Side-chain swaps in a minibinder against a grass methyltransferase domain

The target is a methyltransferase type 11 domain-containing protein from the grass family, Poaceae, and the sequence used may be just one domain of it. The site spans a helix rich in alanine and leucine, the neighbouring β-strands, and loops bearing several aspartates.

Target sequence: MRLLGESSRALCVAAGAGLAVDALHAAGVRDVTGVDLVDFPPLVRRADAHNLPFFDGAFDVALCDDPGAVTGALFPSRFAAELERTVRRGGAIVIAVERRFGFSTVAGLFRKSRVVEVRNATLDGSIVNIVILRSNNRTKTKPH

Starting binder, 71 residues: MARRLRRLTFDEEEKAVIEGDDSEEGKELRRLAKEVAEAEEEAERSGGPGRSVVVLLYLLFIKLIFYELQR

In silico complex, binder last:
């Protein structure tokens, strides 16, 4: 099965007011979990992304659409590692990055993943990068 | 006082990629993009988008991301 379908397990980190949670539900995804430092019931529950309360590989896809979340974290490497830990091998991680930080620096924090796509997007009139990563465990370049 | 909802959308060039896709997914995405454009236009005339319109924008954004991943 592909990454995003009705039975996919989706995580939204730094989910704020739950816009991504509502949108994933509207897309037909049944299992959507939203977390943030400040809850927004019933869509977003409180959790600290430096120590997510989920098992390894609990999700097929993680989304962080707040472009300040990783770069503004107290420990950005740990933030990234928790996203990687909670997403299964072969899963996807989608992050928004403020253009001024350069996506390569932020992507480099995801040591067990590879960048498969970078797109420009607009956040309230400002350009951000949408970085799409896949788990290296299942998508690494195969020997010829 | 309610805060303005954050809008995260792809550029017009990014959305153009679905124009030539005759699959059911491509057709659904074009339908959604038209619905979003109409809702945005109406919201502009009514003082800006509310949450339901912003969620539609996010829905299109999410579907475009995963359309790109699944191609």
């Amino acid at each position: 099965m592909r990454l995003l379908g009705e039975s996919s397990r989706a995580l939204c980190v730094a989910a704020g007011a739950g816009l991504a949670v509502d949108a994933l539900h509207a897309a037909g995804v049944r299992d959507v979990t939203g977390v943030d430092l400040v809850d927004f019931p019933p869509l977003v529950r409180r959790a600290d992304a430096h120590n997510l309360p989920f098992f390894d590989g609990a999700f097929d896809v993680a989304l962080c659409d707040d472009p300040g979340a990783v770069t503004g974290a107290l420990f950005p490497s740990r933030f990234a590692a928790e996203l990687e830990r909670t997403v299964r091998r072969g899963g996807a991680i989608v992050i928004a990055v403020e253009r001024r930080f350069g996506f390569s620096t932020v992507a480099g924090l995801f040591r067990k993943s590879r960048v498969v796509e970078v797109r420009n997007a607009t956040l309230d009139g400002s350009i951000v990068n949408i970085v799409i990563l896949r788990s290296n465990n299942r998508t690494k370049t195969k020997p010829h | 006082m309610a805060r303005r909802l954050r809008r995260l959308t792809f550029d017009e060039e990014e959305k153009a990629v679905i124009e030539g896709d005759d699959s059911e997914e491509g057709k659904e995405l074009r339908r959604l993009a038209k619905e979003v454009a109409e809702a945005e236009e109406e919201a502009e005339r009514s003082g800006g988008p509310g949450r339901s319109v912003v969620v539609l924008l996010y829905l299109l954004f999410i579907k475009l991301i995963f359309y790109e991943l699944q191609r």

The binder lays its third helix across the target's helix, around Leu19 to Ala27, and over Val94, Ile130 and Ile132 of the sheet. A short binder strand pairs with the target's backbone at Thr122. All structures and binding effects here come from computation, with no measurement behind them. Each mutant is built on the working design, the best so far, and compared with it.

The first mutant is R7S/I62V. Binder Arg7 makes a backbone hydrogen bond with target Asp124, and Ile62, in the third helix, rests on target Ala23 and Leu24. Judged against the working design, the predicted hold is looser. Ser7 only grazes the target, without that bond, and Val62 keeps Leu24 but loses Ala23. Either loss could be responsible.

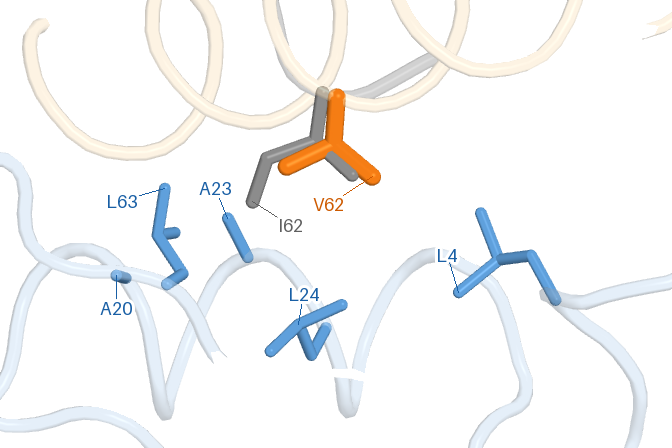
I62V near target Ala23 and Leu24, with the old side chain gray, the new one orange and target residues blue. These views use one predicted model apiece and draw its polar contacts as dashes; the text counts only contacts that most of the models share.

L8I alters the binder's strand, where Leu8 touches target Asp65 and Leu123. In silico, affinity is on par with the working design's. Ile8 keeps only Leu123, suggesting that the Asp65 contact adds little. The swap is not kept.

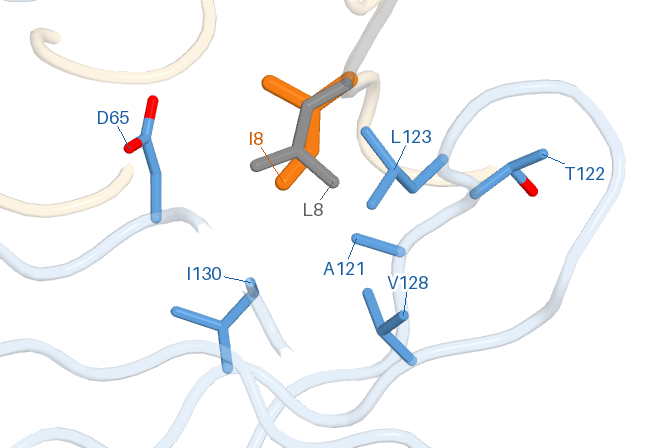
L8I beside target Asp65 and Leu123.

In R3P/E68L, binder Arg3 is a loop residue with no lasting contact, while Glu68, late in the third helix, forms a salt bridge with target Arg119 but lies near the like-charged Glu117. We'd expect binding to match the working design's. Pro3 meets target Ala17 and Phe40, and Leu68 lies against Arg119 and Ile132. New nonpolar contacts may offset the lost bridge, and neither swap is carried forward.

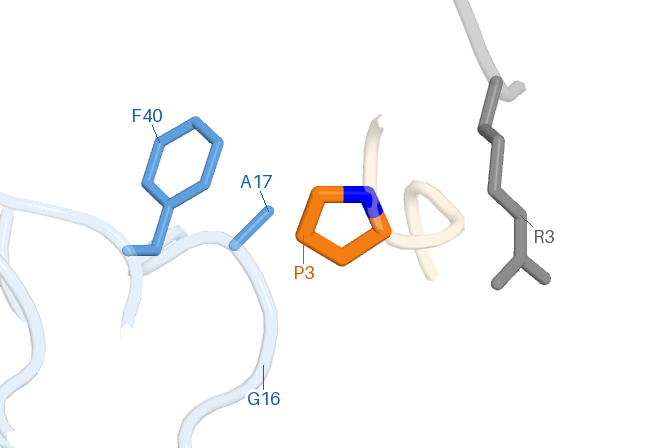
R3P by target Gly16, Ala17 and Phe40, with the old binder superimposed on the new pose.

L59F/I65E changes two hydrophobic residues of the third helix: Leu59 covers target Ala26 and Ala27, and Ile65 covers Val94 and Ile132. When both swaps are introduced, predicted binding declines sharply. The model cannot place the binder reliably, so there are no new contacts to read. A carboxylate against that greasy sheet is probably costly, but phenylalanine could also crowd the alanines.

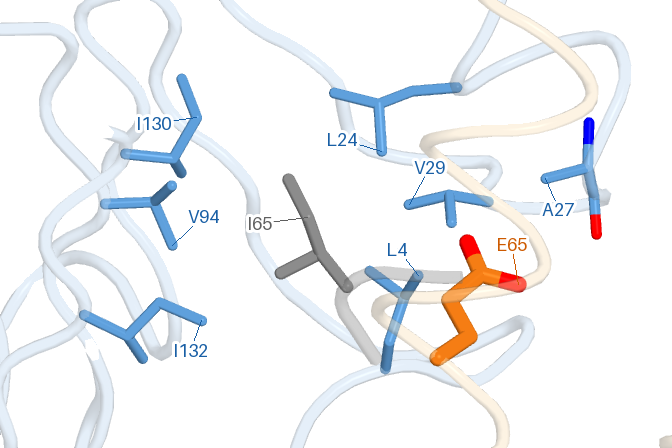
I65E near target Val94, Ile130 and Ile132, with the mutant superimposed on the earlier design's pose.

Next is R51M/F61R, in the same helix. Binder Arg51 hydrogen-bonds to the backbone of target Ala17 and Gly18, touches Leu19 and pairs with Asp22, while Phe61 sits against Ile130. With these swaps, the complex is predicted to form far less readily. No dependable pose emerges. Methionine cannot reproduce arginine's polar bonds, and arginine brings charge to a nonpolar spot, so both are suspects.

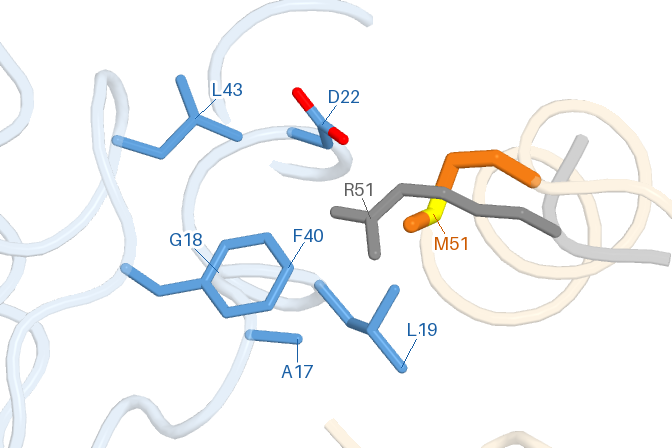
R51M near target Ala17, Gly18, Leu19 and Asp22.

K63N/Q70E concerns binder Lys63, which leans on target Ala27, and Gln70, which meets target Arg2 at the helix's end. With the pair introduced, computed affinity falls steeply. Asn63 makes no persistent contact, and Glu70 merely brushes target Met1 and Arg2, forming no salt bridge. Lysine's long aliphatic stem may be useful cover for Ala27, though neither swap is isolated.

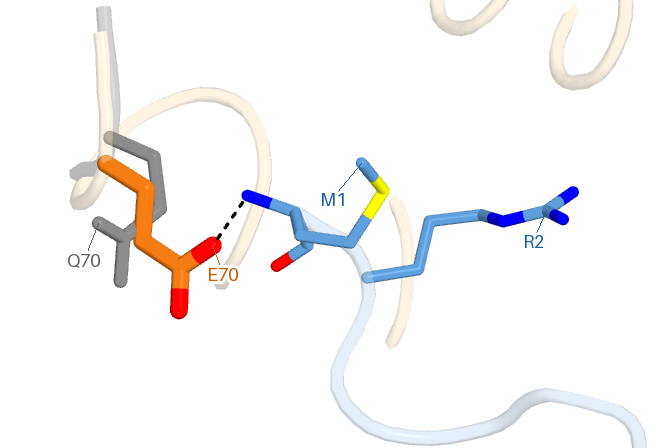
Q70E by target Met1 and Arg2, with the old binder superimposed on the new pose.

L8A/L69G trims binder Leu8, which touches target Asp65 and Leu123, and Leu69, which touches Ile132. Against the working design, the modelled grip is neither firmer nor looser. Ala8 scarcely reaches the target and Gly69 loses contact, while binder Arg6 trades its salt bridge with Asp66 for one with Asp124. Neither leucine seems essential, though both stay.

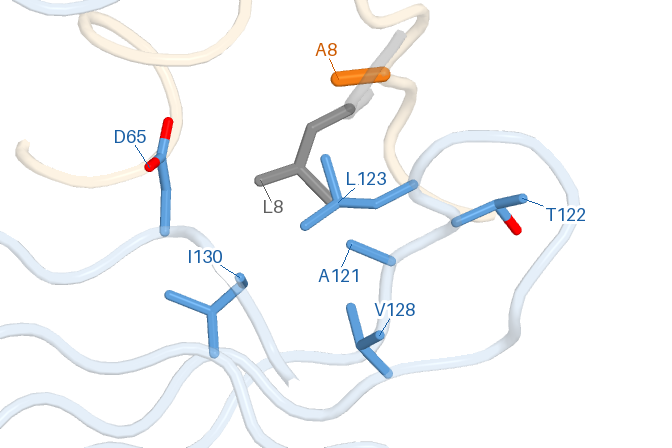
L8A near target Asp65, Thr122 and Leu123.

L8I/Y58W revisits Leu8, beside target Asp65 and Leu123, and changes Tyr58 in the third helix, which contacts target Leu19, Ala20 and Asp65 and hydrogen-bonds to that aspartate. In silico, affinity improves, and this becomes the working design. Trp58 gives up the hydrogen bond but stretches from Leu19 past Asp65 to Leu123, which Ile8 also touches. Since L8I alone made little difference, the gain probably comes from the larger ring spanning the two target leucines.

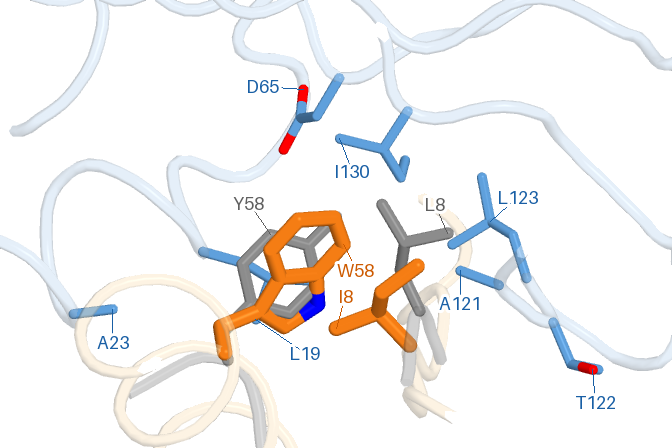
Y58W and L8I among target Leu19, Asp65 and Leu123.

E68Q removes the charge from binder Glu68, the salt-bridge partner of target Arg119. We'd expect about the same binding as the working design's. Gln68 still lies along Arg119 without the bridge, so that charge pair appears to be worth little overall. The swap is set aside.

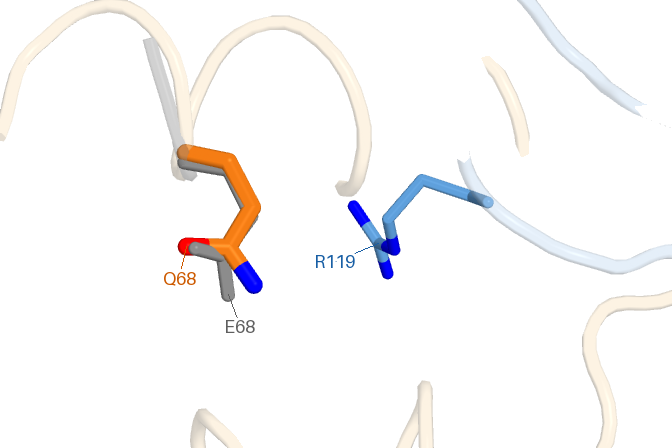
E68Q beside target Arg119.

R3P now comes alone. In this working design, binder Arg3 hydrogen-bonds to the backbone of target Gly16 and Val38 and also touches Ala17. When proline is introduced, predicted binding holds steady. Pro3 nestles against Gly16, Ala17 and Phe40, perhaps repaying the lost bonds with nonpolar contact. Arg3 stays.

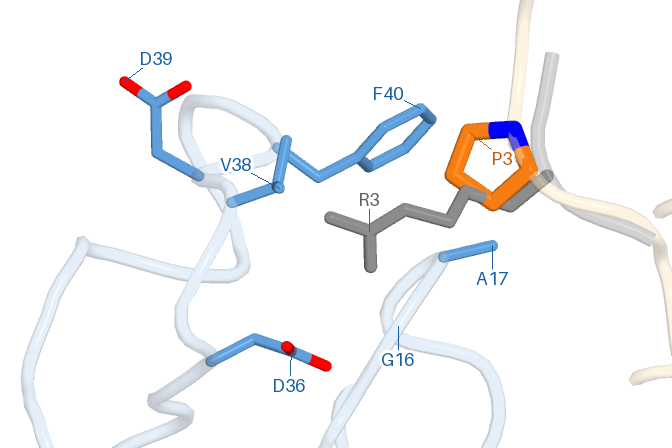
R3P among target Gly16, Ala17, Val38 and Phe40.

E68L, also alone, replaces the binder glutamate paired with target Arg119. The complex is predicted to form more readily, and the swap joins the working design. Leu68 contacts target Glu117, Arg119 and Ile132, while binder Asp11 and Glu14 gain hydrogen bonds to Asn120. Since glutamine brought no gain, the benefit probably lies in leucine covering Ile132 and the stems of the charged residues, beyond simply removing a charge. The earlier R3P/E68L showed no gain, so context seems to matter.

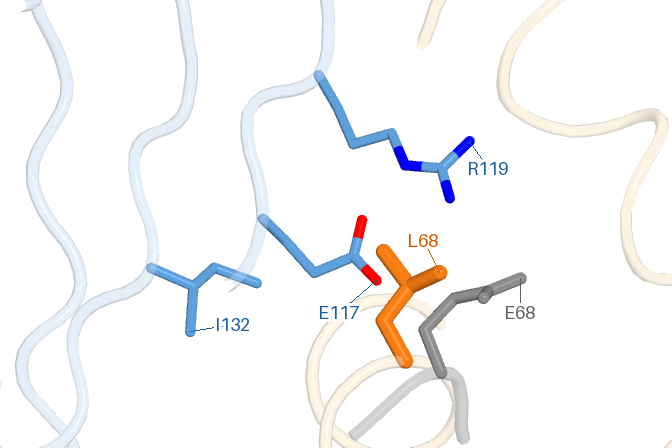
E68L against target Glu117, Arg119 and Ile132.

R3P/L59H changes binder Arg3, bonded to the backbone of target Gly16 and Val38, and Leu59, which covers Ala26 and Ala27. With both introduced, computed affinity drops a long way. Pro3 again finds Phe40 and His59 still touches both alanines, but the hydrogen bonds to target Asn120 disappear. Proline was tolerated before, so suspicion falls on the polar histidine.

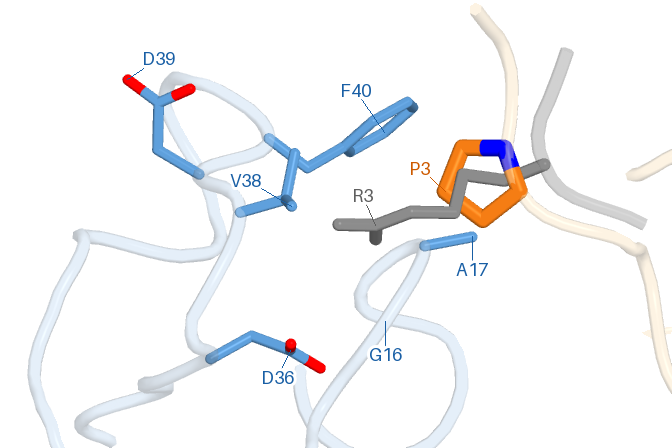
R3P near target Gly16, Ala17, Val38 and Phe40.

F61M replaces the binder ring that rests on target Ile130. Compared with the working design, the predicted hold is much looser. Met61 still reaches Ile130, but the binder shifts and its Arg3 loses the bonds to target Gly16 and Val38. A rigid, flat ring may seat the helix in a way that a flexible chain cannot, even a hydrophobic one.

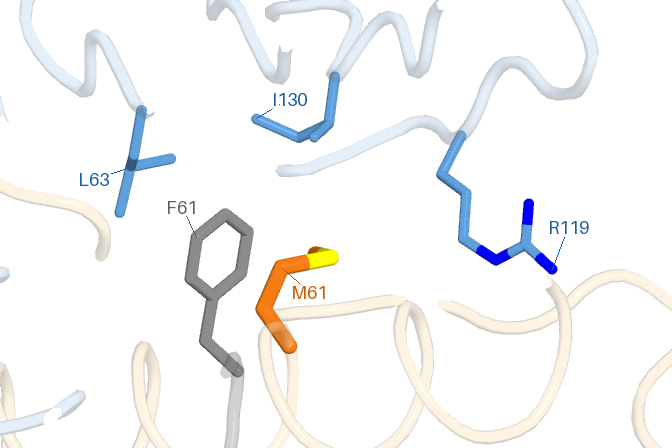
F61M beside target Leu63, Arg119 and Ile130.

S46E falls in the binder's second helix, where Ser46 has no regular contact with the target. In silico, affinity is about level with the working design's. Glu46 also stays clear of the target, which likely explains the indifference, and it is not kept.

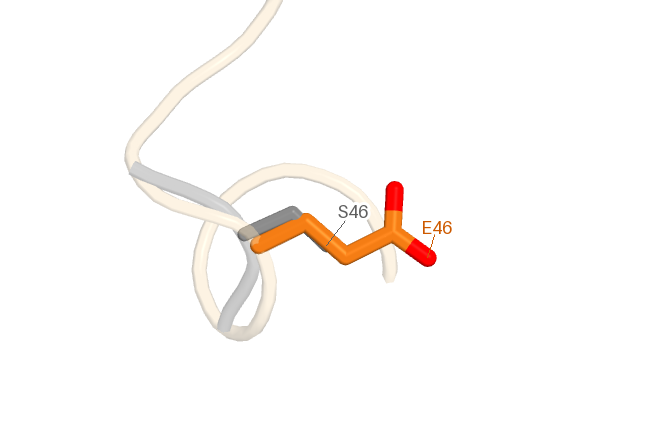
S46E, with no target residue near enough to draw.

R3P/I62V changes binder Arg3, at target Gly16 and Val38, and Ile62, now touching only Leu24. We'd expect binding comparable to the working design's. Pro3 takes its familiar place by Phe40, and Val62 reaches both Ala23 and Leu24. Neither is adopted, but a smaller branched residue seems acceptable at 62. That hints that R7S caused the first mutant's decline, although the background differs.

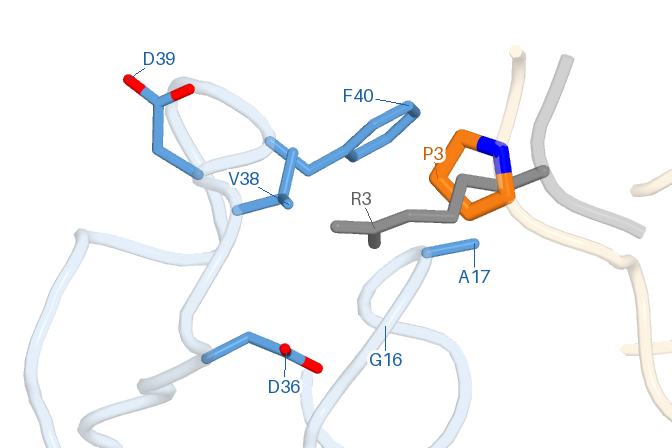
R3P beside target Gly16, Ala17 and Phe40.

L59H by itself swaps the binder leucine over target Ala26 and Ala27. When it is introduced, predicted binding declines sharply. His59 keeps both contacts, while binder Phe10 loses touch with target Arg119 and Ile130. This swap is enough to account for the result with R3P/L59H. Alanine methyl groups offer an imidazole no hydrogen-bonding partner, so leucine is probably the better chemical match.

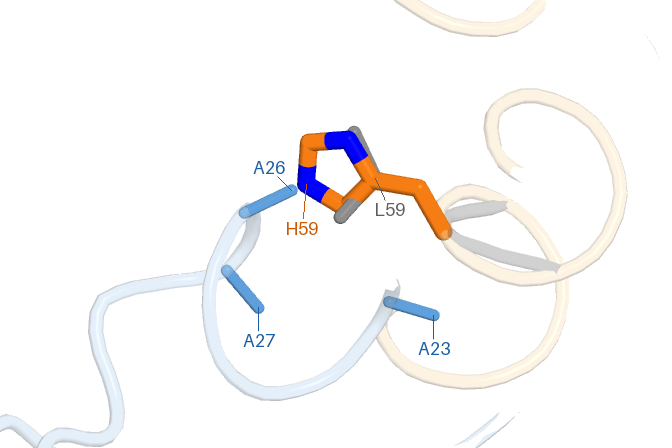
L59H facing target Ala23, Ala26 and Ala27.

R7S/L59H combines a swap at binder Arg7, backbone-bonded to target Asp124, with the swap of Leu59 over Ala26 and Ala27. The complex is predicted to form less readily. Ser7 keeps the backbone bond this time and His59 still meets the alanines, but hydrogen bonds to target Asn120 are lost. Histidine is again the likely cause, though the contacts don't explain why the decline is milder than with L59H alone.

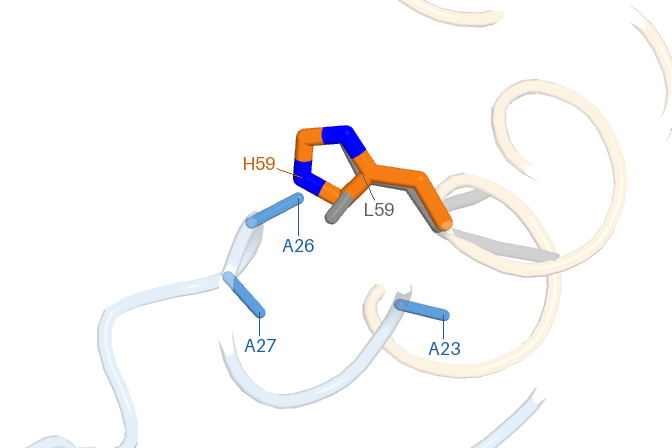
L59H near target Ala23, Ala26 and Ala27.

L69I alters binder Leu69, which now touches target Ala92 and Ile132. With it introduced, computed affinity stays about where it was. Ile69 keeps Ile132 and exchanges Ala92 for target Leu3. Together with the earlier glycine, this suggests an undemanding position, and the swap is not kept.

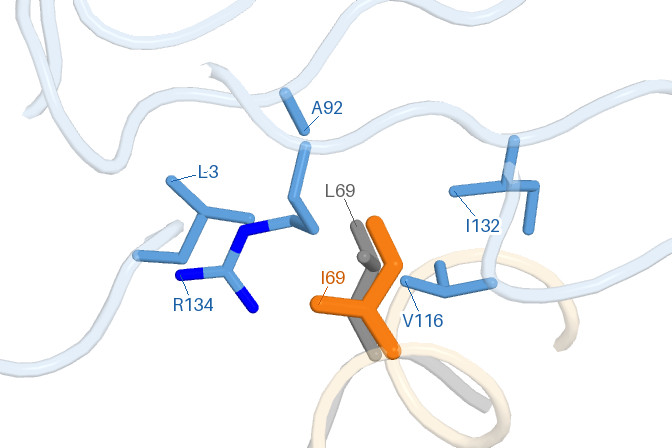
L69I among target Leu3, Ala92 and Ile132.

The best design overall is the starting binder with L8I/Y58W/E68L. It is predicted to bind far better than the start, and its interface is modelled with confidence.

Final sequence: MARRLRRITFDEEEKAVIEGDDSEEGKELRRLAKEVAEAEEEAERSGGPGRSVVVLLWLLFIKLIFYLLQR

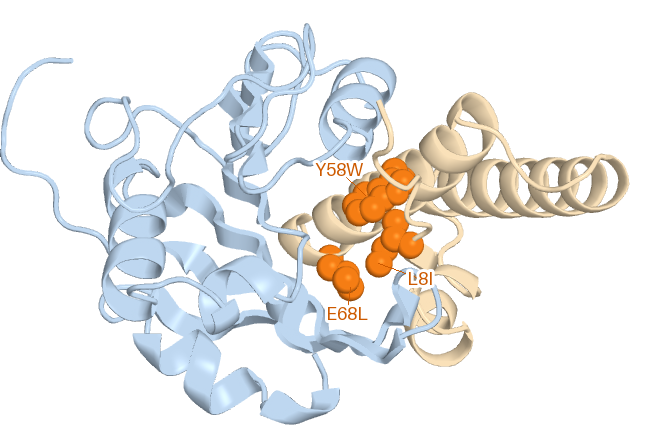
The final complex, with the target pale blue, the binder pale orange and the side chains that differ from the start as orange spheres.

The predictions favor a binder whose third helix presents well-fitted hydrophobic side chains. The clearest preferences are tryptophan at binder position 58, spanning target Leu19 and Leu123; leucine at 59, over Ala26 and Ala27; phenylalanine at 61, on Ile130; and leucine at 68, beside Glu117, Arg119 and Ile132. Binder Ile65 on the sheet, Arg51 at Asp22, Lys63 at Ala27 and Gln70 also look worth keeping, though each was changed only as part of a pair. The best model also has binder Arg7, Thr9 and Asp11 bonded backbone to backbone with target Asp124, Thr122 and Asn120.

Binder positions 3, 8, 46, 62 and 69 appear more forgiving. The predictions argue against histidine at 59, methionine at 61 and, less certainly, charges at 61 or 65. They also caution against protecting every polar bond, since both improvements give one up for wider nonpolar contact.